# Designing a minibinder against a two-component response regulator

The target, a two-component response regulator (possibly just one domain of it): MKILVADDDRTFIEMLRAALLMQGYEVSVASAGDSCLASVSEEKPDLILLDMGLPDIDGITVIRGVRRWSDVPIMVVSGRTETTRIISALDAGADEYVTKPITLDELLARVRALIRRVPHEHGAPLITMGHVTIDLSTHSVFRQYRGRQIRVQLTPTEWKVLQMLVRNVGRLVTRQDLLTEIWGSEHVNDSGNLRLYVSQLRKKIEQDPAKPQFLKTETGMGYRLELQDSANH

The starting minibinder: GDDDDDDDDDDRRRRRRRRRRRFLRNALEMLRVLLKLIKQLLDAIRKGDEDSEPKAIRLLIKIIELYIVFARAVRRELRRQ

In silico complex, binder last:
Amino acid sequence: MKILVADDDRTFIEMLRAALLMQGYEVSVASAGDSCLASVSEEKPDLILLDMGLPDIDGITVIRGVRRWSDVPIMVVSGRTETTRIISALDAGADEYVTKPITLDELLARVRALIRRVPHEHGAPLITMGHVTIDLSTHSVFRQYRGRQIRVQLTPTEWKVLQMLVRNVGRLVTRQDLLTEIWGSEHVNDSGNLRLYVSQLRKKIEQDPAKPQFLKTETGMGYRLELQDSANH
Amino acid sequence: GDDDDDDDDDDRRRRRRRRRRRFLRNALEMLRVLLKLIKQLLDAIRKGDEDSEPKAIRLLIKIIELYIVFARAVRRELRRQ
């Protein structure tokens, strides 16, 4: 279990890190909002303890930034008690808002409870689509073949397309959003290659690329990744 | 049989040794933080200005809370054998 602590109060971070380590957690720290967002992507924590008073960007912006592609538990720990700020944080996607002062024992208990609520399948960086498994932490794709896992090679661009779709599972990703994210806003008119990369991805992740079950086209709009619905079996 | 038990025992000993080393490393970090807070408390007492009493009280409470977390973790580790 890995916990990311985002706070710029050095004394509080040192205390909290020491306490969490003694509980058996792995701990990463971020002293700013930008480094917090980078760490969420790179380290894949199982819970974020977020201070709203980070020096560079607003805590609401951090919460929204995380929620664009992750439902990792976010516990806000803040000295701000205004009702509007608490509501804004929860509406942005925080799972809990805790006001200071709080004892370490109570904080640790809330951490345990929040981690226990979230299914650990989500905390793992593995996503399964039929016979294919995507490992977000290693940027790797594996295919099940006769009980073996075989690594599937993706080009860097194929990986970027896949990652964007995975971040938005079940939601439409427009053609323009994909082009902007992968090639930048100056290259949105270079759309001719996107269909090729989606076709190559289908050959690698679909059981039948001609009848895609996971990577679906929304005609005239873009693409959407859906995971298999196990309820039909 | 008995050969399978020897392999399992070696794996258990390796895991226990790794866990103990990690615990000791984390305990040293905890003690370092406790000493740092104690130094800050003593500095606040020595300074003695208007802000020092509430700061000293908050520091003392933090030290006590952290010590309790440490003591409980030591108790758990000793019970594991």

The structures and binding effects described here, however plausible, were computed and not measured.

## Helix 1 near target M22

Trial 1 introduced R22W into the binder, and predicted binding went down sharply. The arginine, on helix 1, had only grazed target E26, and the tryptophan variant could not be placed on the target with confidence. Such a faint original contact does not explain so large a loss. The starting design remained the incumbent, the best design so far.

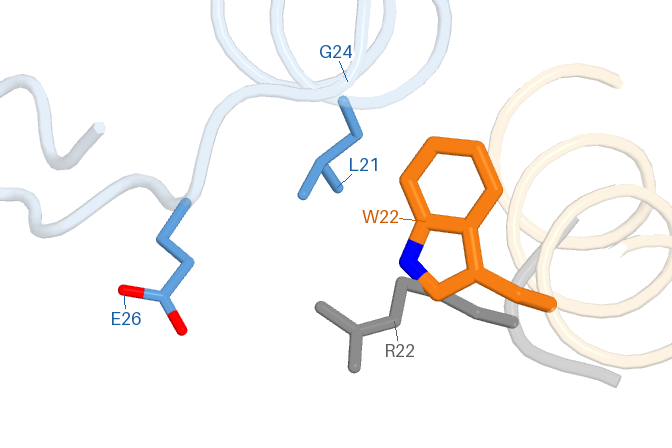
R22W beside target L21, G24 and E26, with the old side chain in gray, the new one in orange and target residues in blue. Each close-up shows one of several predicted models, with close polar atoms joined by dashes; the description keeps to bonds found in a majority of the models.

In trial 2, A27R was a predicted loss for binding. The alanine on helix 1 had packed against target M22, whereas the arginine hardly reached it. A long, charged side chain was probably a poor substitute for a methyl group lying against a nonpolar methionine, and the alanine was kept.

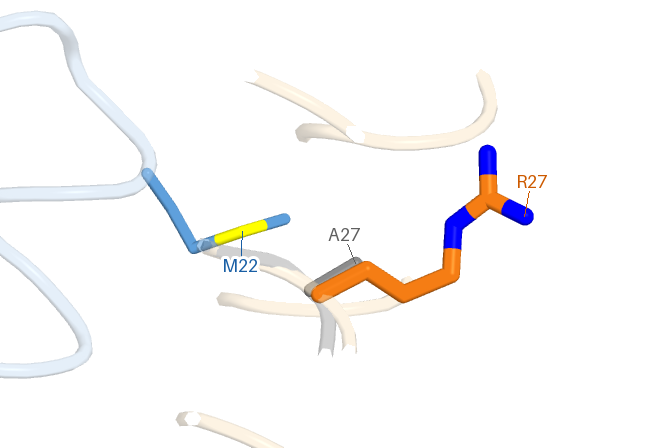
A27R beside target M22, with the old binder laid onto the new pose.

Trial 3 modeled R22A, which appeared to leave binding essentially unaffected. The light touch on target E26 disappeared, and the alanine found no lasting partner. The arginine thus seemed dispensable, which suggests that the trouble in trial 1 came from adding tryptophan. With nothing gained, the incumbent stood.

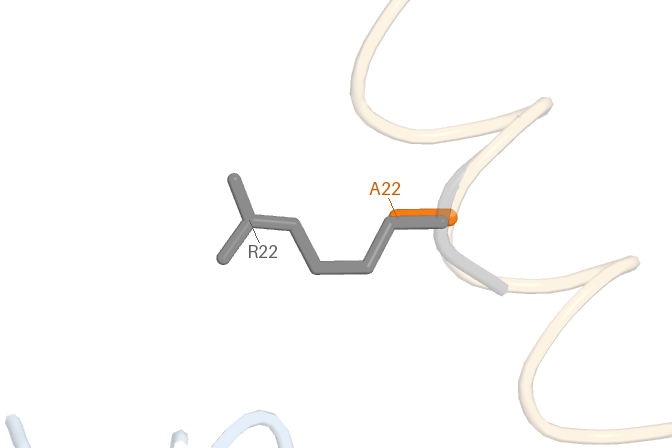
R22A, with the old binder laid onto the new pose and no target residue close enough to draw.

## The faces of both helices around target M15

According to the model, L66K in trial 4 greatly weakened the interface. The leucine on helix 2 had rested on target M15 and L104, and with lysine there was no reliable bound arrangement. Burying a charge between nonpolar side chains costs it its surrounding water and offers no partner in return, a likely reason for the loss. The leucine stayed.

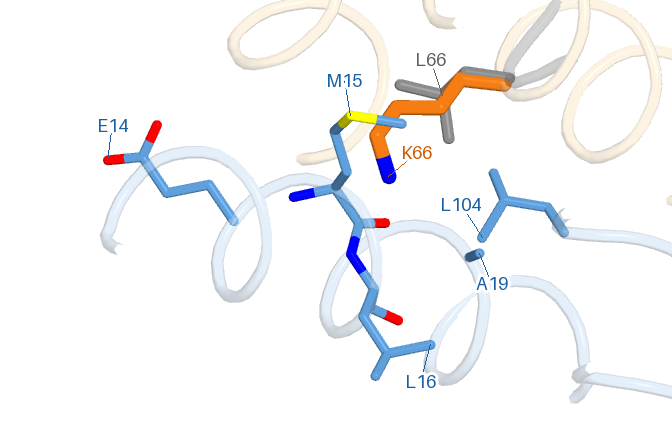
L66K among target E14, M15, L16, A19 and L104, with the variant laid onto the earlier design's pose.

With K62F, in trial 5, the predicted association improved. The lysine, one turn before L66 on helix 2, had packed only on target M15, while the phenylalanine covered target T11, F12 and M15. A flat, nonpolar ring plausibly suited this patch better than a flexible chain with a charged tip.

Other contacts shifted too. Binder R58 gained a salt bridge with target D9 and binder L66 reached target A19, while binder V33 and L37 lost their packing on target M15. The gain may therefore have reflected this wider adjustment as well as the ring itself. The K62F variant became the incumbent.

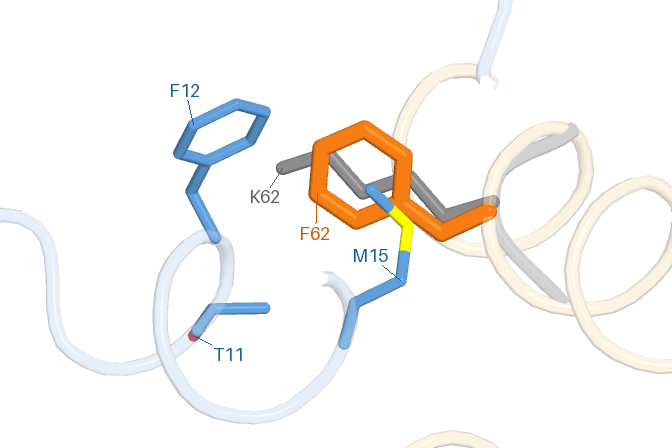
K62F against target T11, F12 and M15, with the old binder laid onto the new pose.

## Along helix 1

All told, the N26V variant of trial 6 was predicted to bind more weakly than the incumbent. The asparagine had both packed on target L21 and formed a hydrogen bond to its backbone. Valine touched target L21 and M22, but its side chain cannot form hydrogen bonds. The extra nonpolar contact apparently did not repay the lost polar one, and the mutation was dropped.

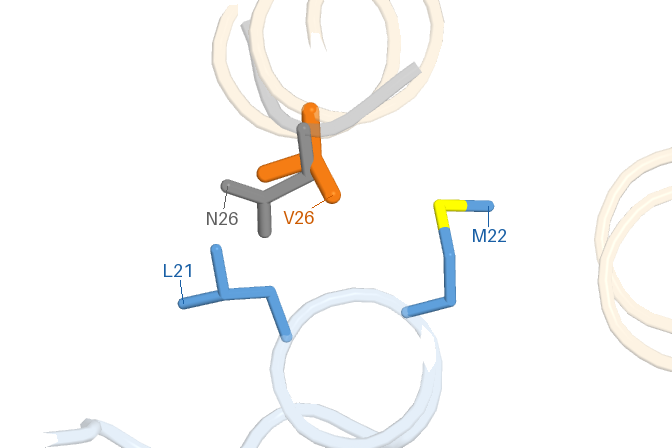
N26V beside target L21 and M22.

When R12Y was applied in trial 7, predicted binding stayed flat. Neither arginine nor tyrosine at this early position of helix 1 kept up any contact with the target. Even a large change in chemistry may count for little when the side chain has no partner. The incumbent was unchanged.

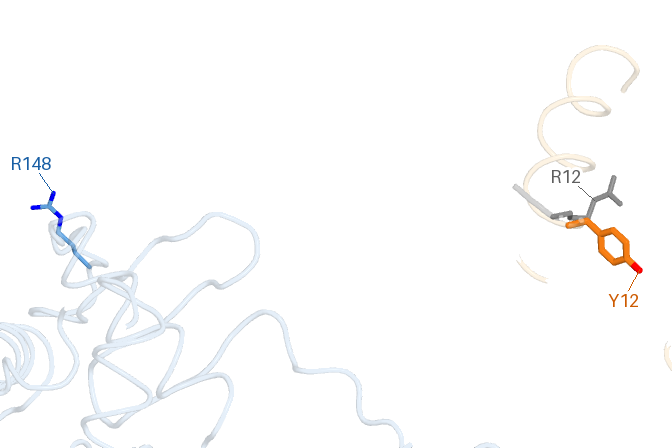
R12Y with target R148.

In trial 8, L37F was a computed gain for binding. In the incumbent, the leucine merely brushed target T11, having lost its contact with target M15 when K62F came in. Phenylalanine packed on target T11, E14 and M15. The larger ring probably spanned a gap that leucine left open, so that both binder helices now presented an aromatic side chain to target T11 and M15. The design carrying K62F+L37F became the incumbent.

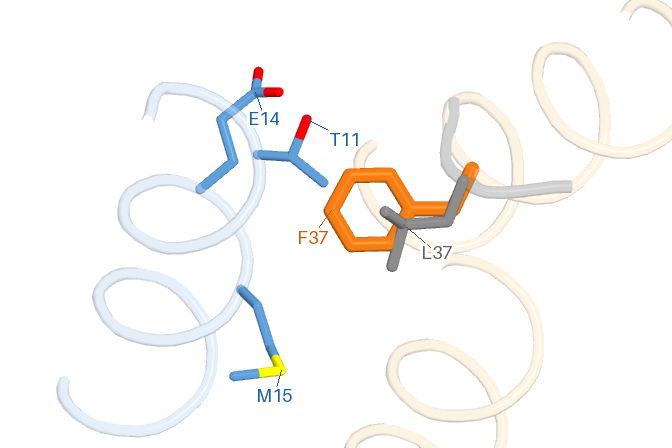
L37F against target T11, E14 and M15.

## The middle of the interface

Trial 9 modeled V69F, and it appeared to impair binding severely. The valine on helix 2 had nestled against target A19, L104 and L108, and the phenylalanine variant gave no trustworthy complex. Since the mutation preserved nonpolar character, size and shape were the likely problem. A ring may help where there is space to fill, but this site seemed already well filled by valine, which was retained.

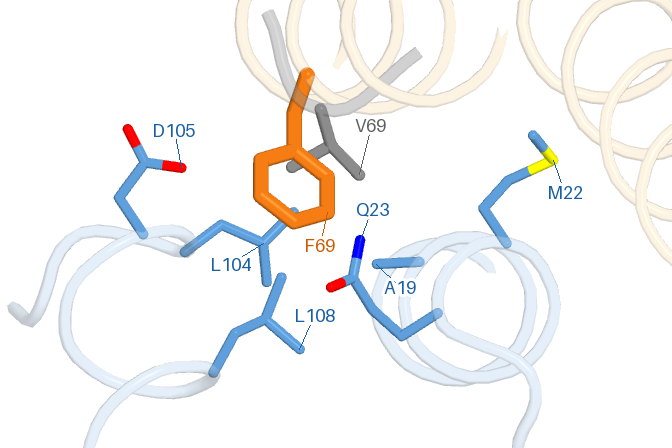
V69F among target A19, M22, Q23, L104, D105 and L108, with the variant laid onto the earlier design's pose.

The model indicated that V33H, in trial 10, weakened the interface greatly. The valine on helix 1 had packed on target E14 and A18, and histidine touched the same residues, so the contacts alone do not explain the result. One possibility is that a larger, more polar ring sat badly against the small target alanine. The mutation was not kept.

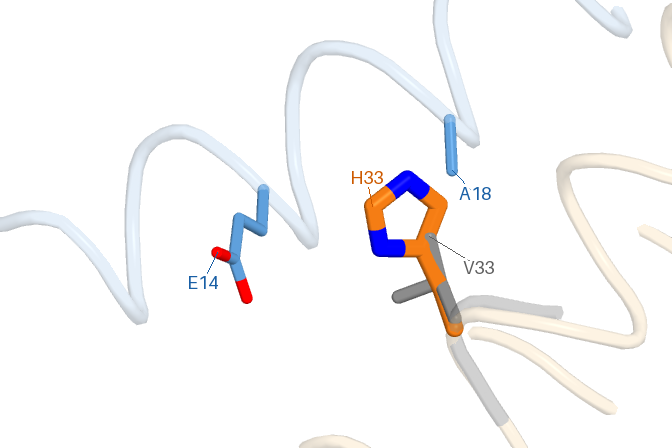
V33H against target E14 and A18.

## The N-terminal stretch of helix 1

With D5F, in trial 11, the modeled association seemed to hold. Neither the aspartate nor the phenylalanine made a persistent contact with the target. Unlike the rings at binder positions 37 and 62, this one had no target surface to cover, and it was not adopted.

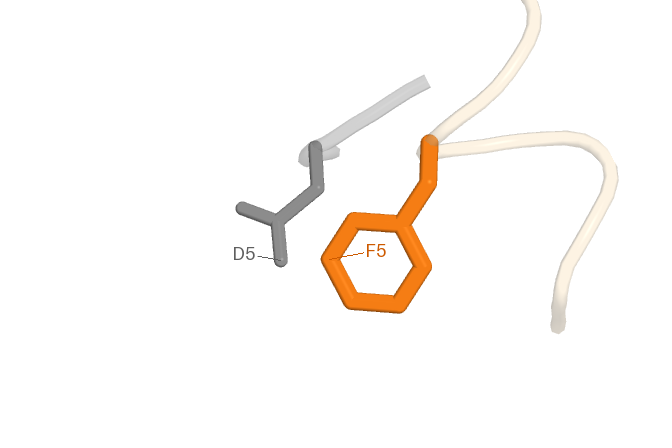
D5F, with no target residue close enough to draw.

Trial 12 repeated R12Y on the incumbent that now included L37F, and on balance the variant was predicted to bind no differently. Once again, neither side chain engaged the target steadily. The position looked indifferent to this exchange in both backgrounds, and the arginine remained.

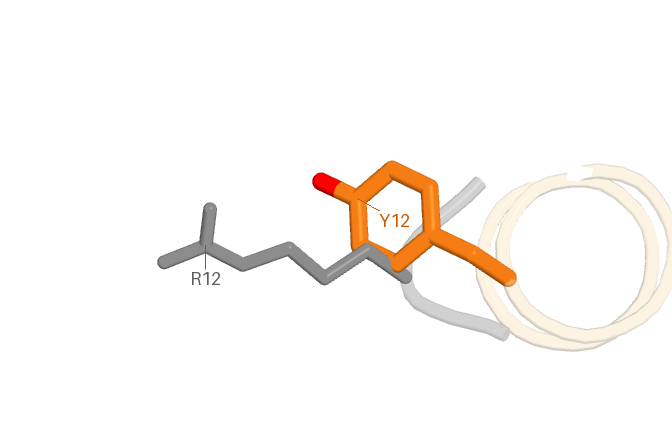
R12Y, with no target residue near enough to be shown.

## Side chains facing the target's T11 to M22 helix

When A73S was applied in trial 13, predicted binding stayed about level. Alanine and serine at this helix 2 position both packed on target M22. Serine adds only a hydroxyl group, and the site apparently accepted that modest increase in size and polarity without rewarding it. The incumbent kept its alanine.

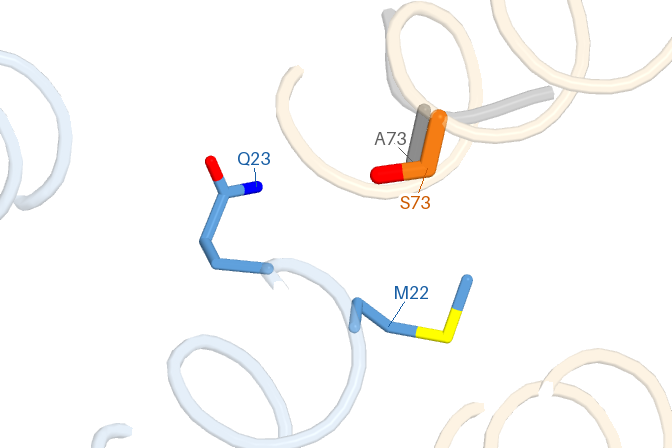
A73S beside target M22 and Q23.

V33L, in trial 14, was a loss for binding in the prediction. Leucine kept the valine's contact with target E14 but lost the one with target A18, and binder K36 and F37 also stopped packing on target E14. Leucine is nonpolar like valine, so polarity could not account for this result. Its greater length may have disturbed how this part of helix 1 sat on the target, and valine was retained.

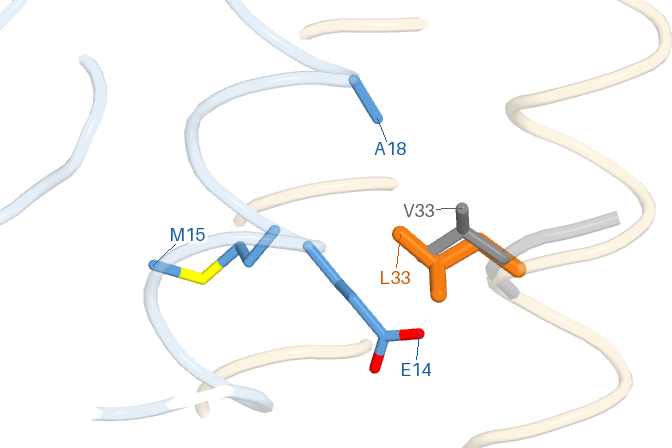
V33L near target E14, M15 and A18.

The mutation modeled in trial 15 was F62Q, and it appeared to impair binding. Glutamine touched only target M15, giving up the ring's contacts with target T11 and F12. Binder F37 also lost its packing on target E14, and the salt bridge from binder R58 to target D9 disappeared.

Glutamine thus resembled the original lysine, although it carries no charge. This suggests that the benefit of K62F came from the broad nonpolar ring and not simply from removing a positive charge. F62 stayed in place.

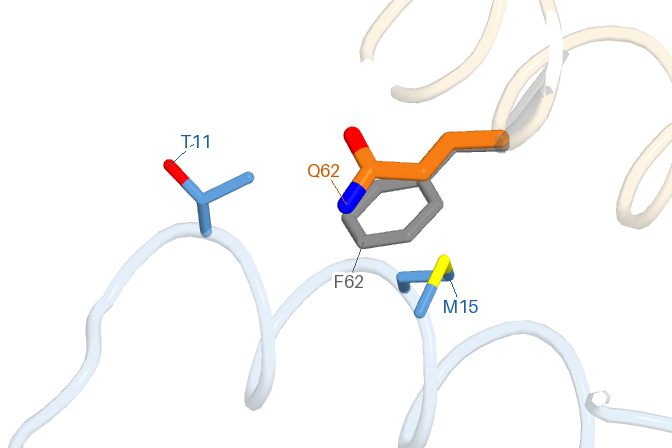
F62Q beside target T11 and M15, with the old binder laid onto the new pose.

In trial 16, the model had A27L weakening the interface. Leucine still packed on target M22, and binder N26 gained a contact with that methionine, but binder F70 lost its own and binder V33 came away from target A18. The larger side chain may have displaced its neighbors. Since both charged arginine and nonpolar leucine did worse than alanine, limited room was the simplest reading, and the alanine was kept.

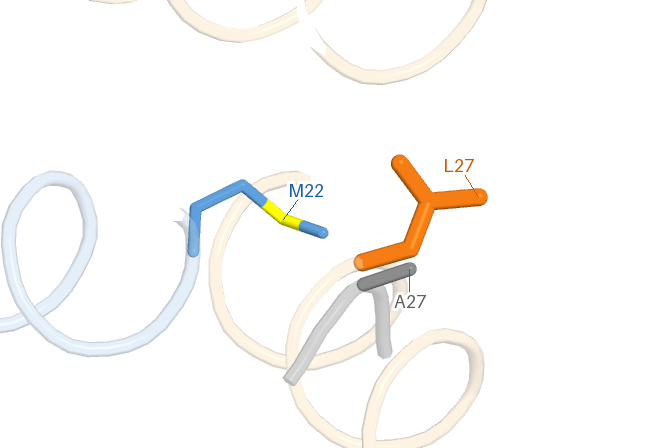
A27L against target M22.

With F23H, in trial 17, the predicted association deteriorated. The phenylalanine on helix 1 had packed on target M22, while histidine made no stable contact. Binder F70 and A73, across on helix 2, lost their contacts with target M22 as well. The phenylalanine probably helped hold together a nonpolar cluster around the methionine, a role that a smaller, more polar ring filled poorly. The incumbent stood.

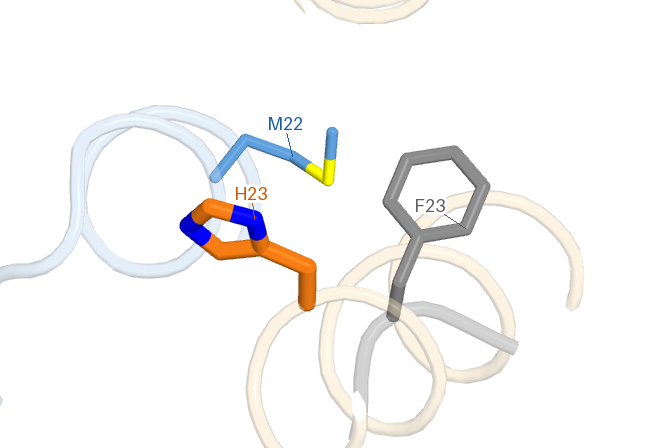
F23H beside target M22.

All told, the V33Y variant of trial 18 was predicted to bind far more weakly. Tyrosine kept the valine's contacts with target E14 and A18 and added a hydrogen bond to target R17, so the contacts do not account for the loss. However, histidine, leucine and tyrosine are all larger than valine, and the two rings fared worst, which points to a tight space. A new hydrogen bond was no guarantee of a better design, and the mutation was dropped.

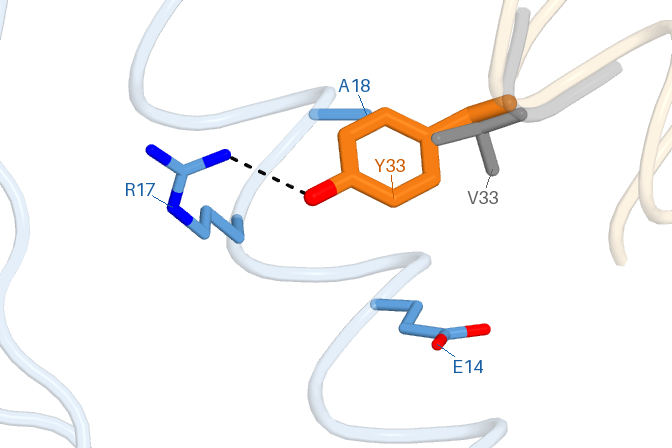
V33Y among target E14, R17 and A18.

## What the target favors

The best design overall carried L37F+K62F. It was predicted to bind far better than the starting design, and its interface was modeled with confidence.

Its sequence: GDDDDDDDDDDRRRRRRRRRRRFLRNALEMLRVLLKFIKQLLDAIRKGDEDSEPKAIRLLIFIIELYIVFARAVRRELRRQ

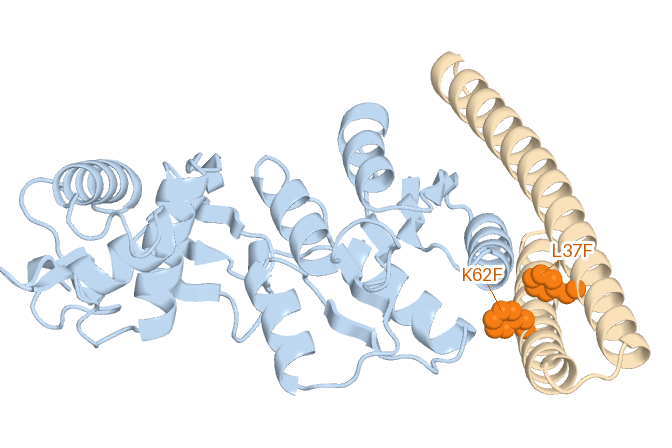
The whole final complex, with the target in pale blue, the binder in pale orange and the side chains that differ from the start as orange spheres.

The predictions favored a binder that covered the largely nonpolar surface of two target helices with side chains sized to each site. Around target T11, F12 and M15, they favored phenylalanine at binder positions 37 and 62, the source of both improvements. In the middle, they favored keeping binder L66 against target M15 and L104, and the compact valines at binder positions 33 and 69 against target A18 and A19, respectively.

Around target M22, the preference was for phenylalanine at binder position 23 and a small residue at 27, with alanine or serine acceptable at 73. Binder M30 and F70 also packed there but were never varied. Beside that cluster, binder N26 was preferred to valine, probably for its hydrogen bond to the backbone of target L21. The final model also had salt bridges from binder E29, K36, R58 and R72 to target R17, E14, D9 and D105, respectively, and a hydrogen bond from binder E65 to the backbone of target L104, though none of these was tested directly.

The predictions argued against extra bulk at binder positions 27, 33 and 69, a charge at 66, polar replacements for the rings at 23 and 62, and tryptophan at 22. The mutations tried at binder positions 5 and 12, which had no steady hold on the target, offered nothing. Aromatic side chains were favored where the target seemed to have both nonpolar surface to cover and room to receive them.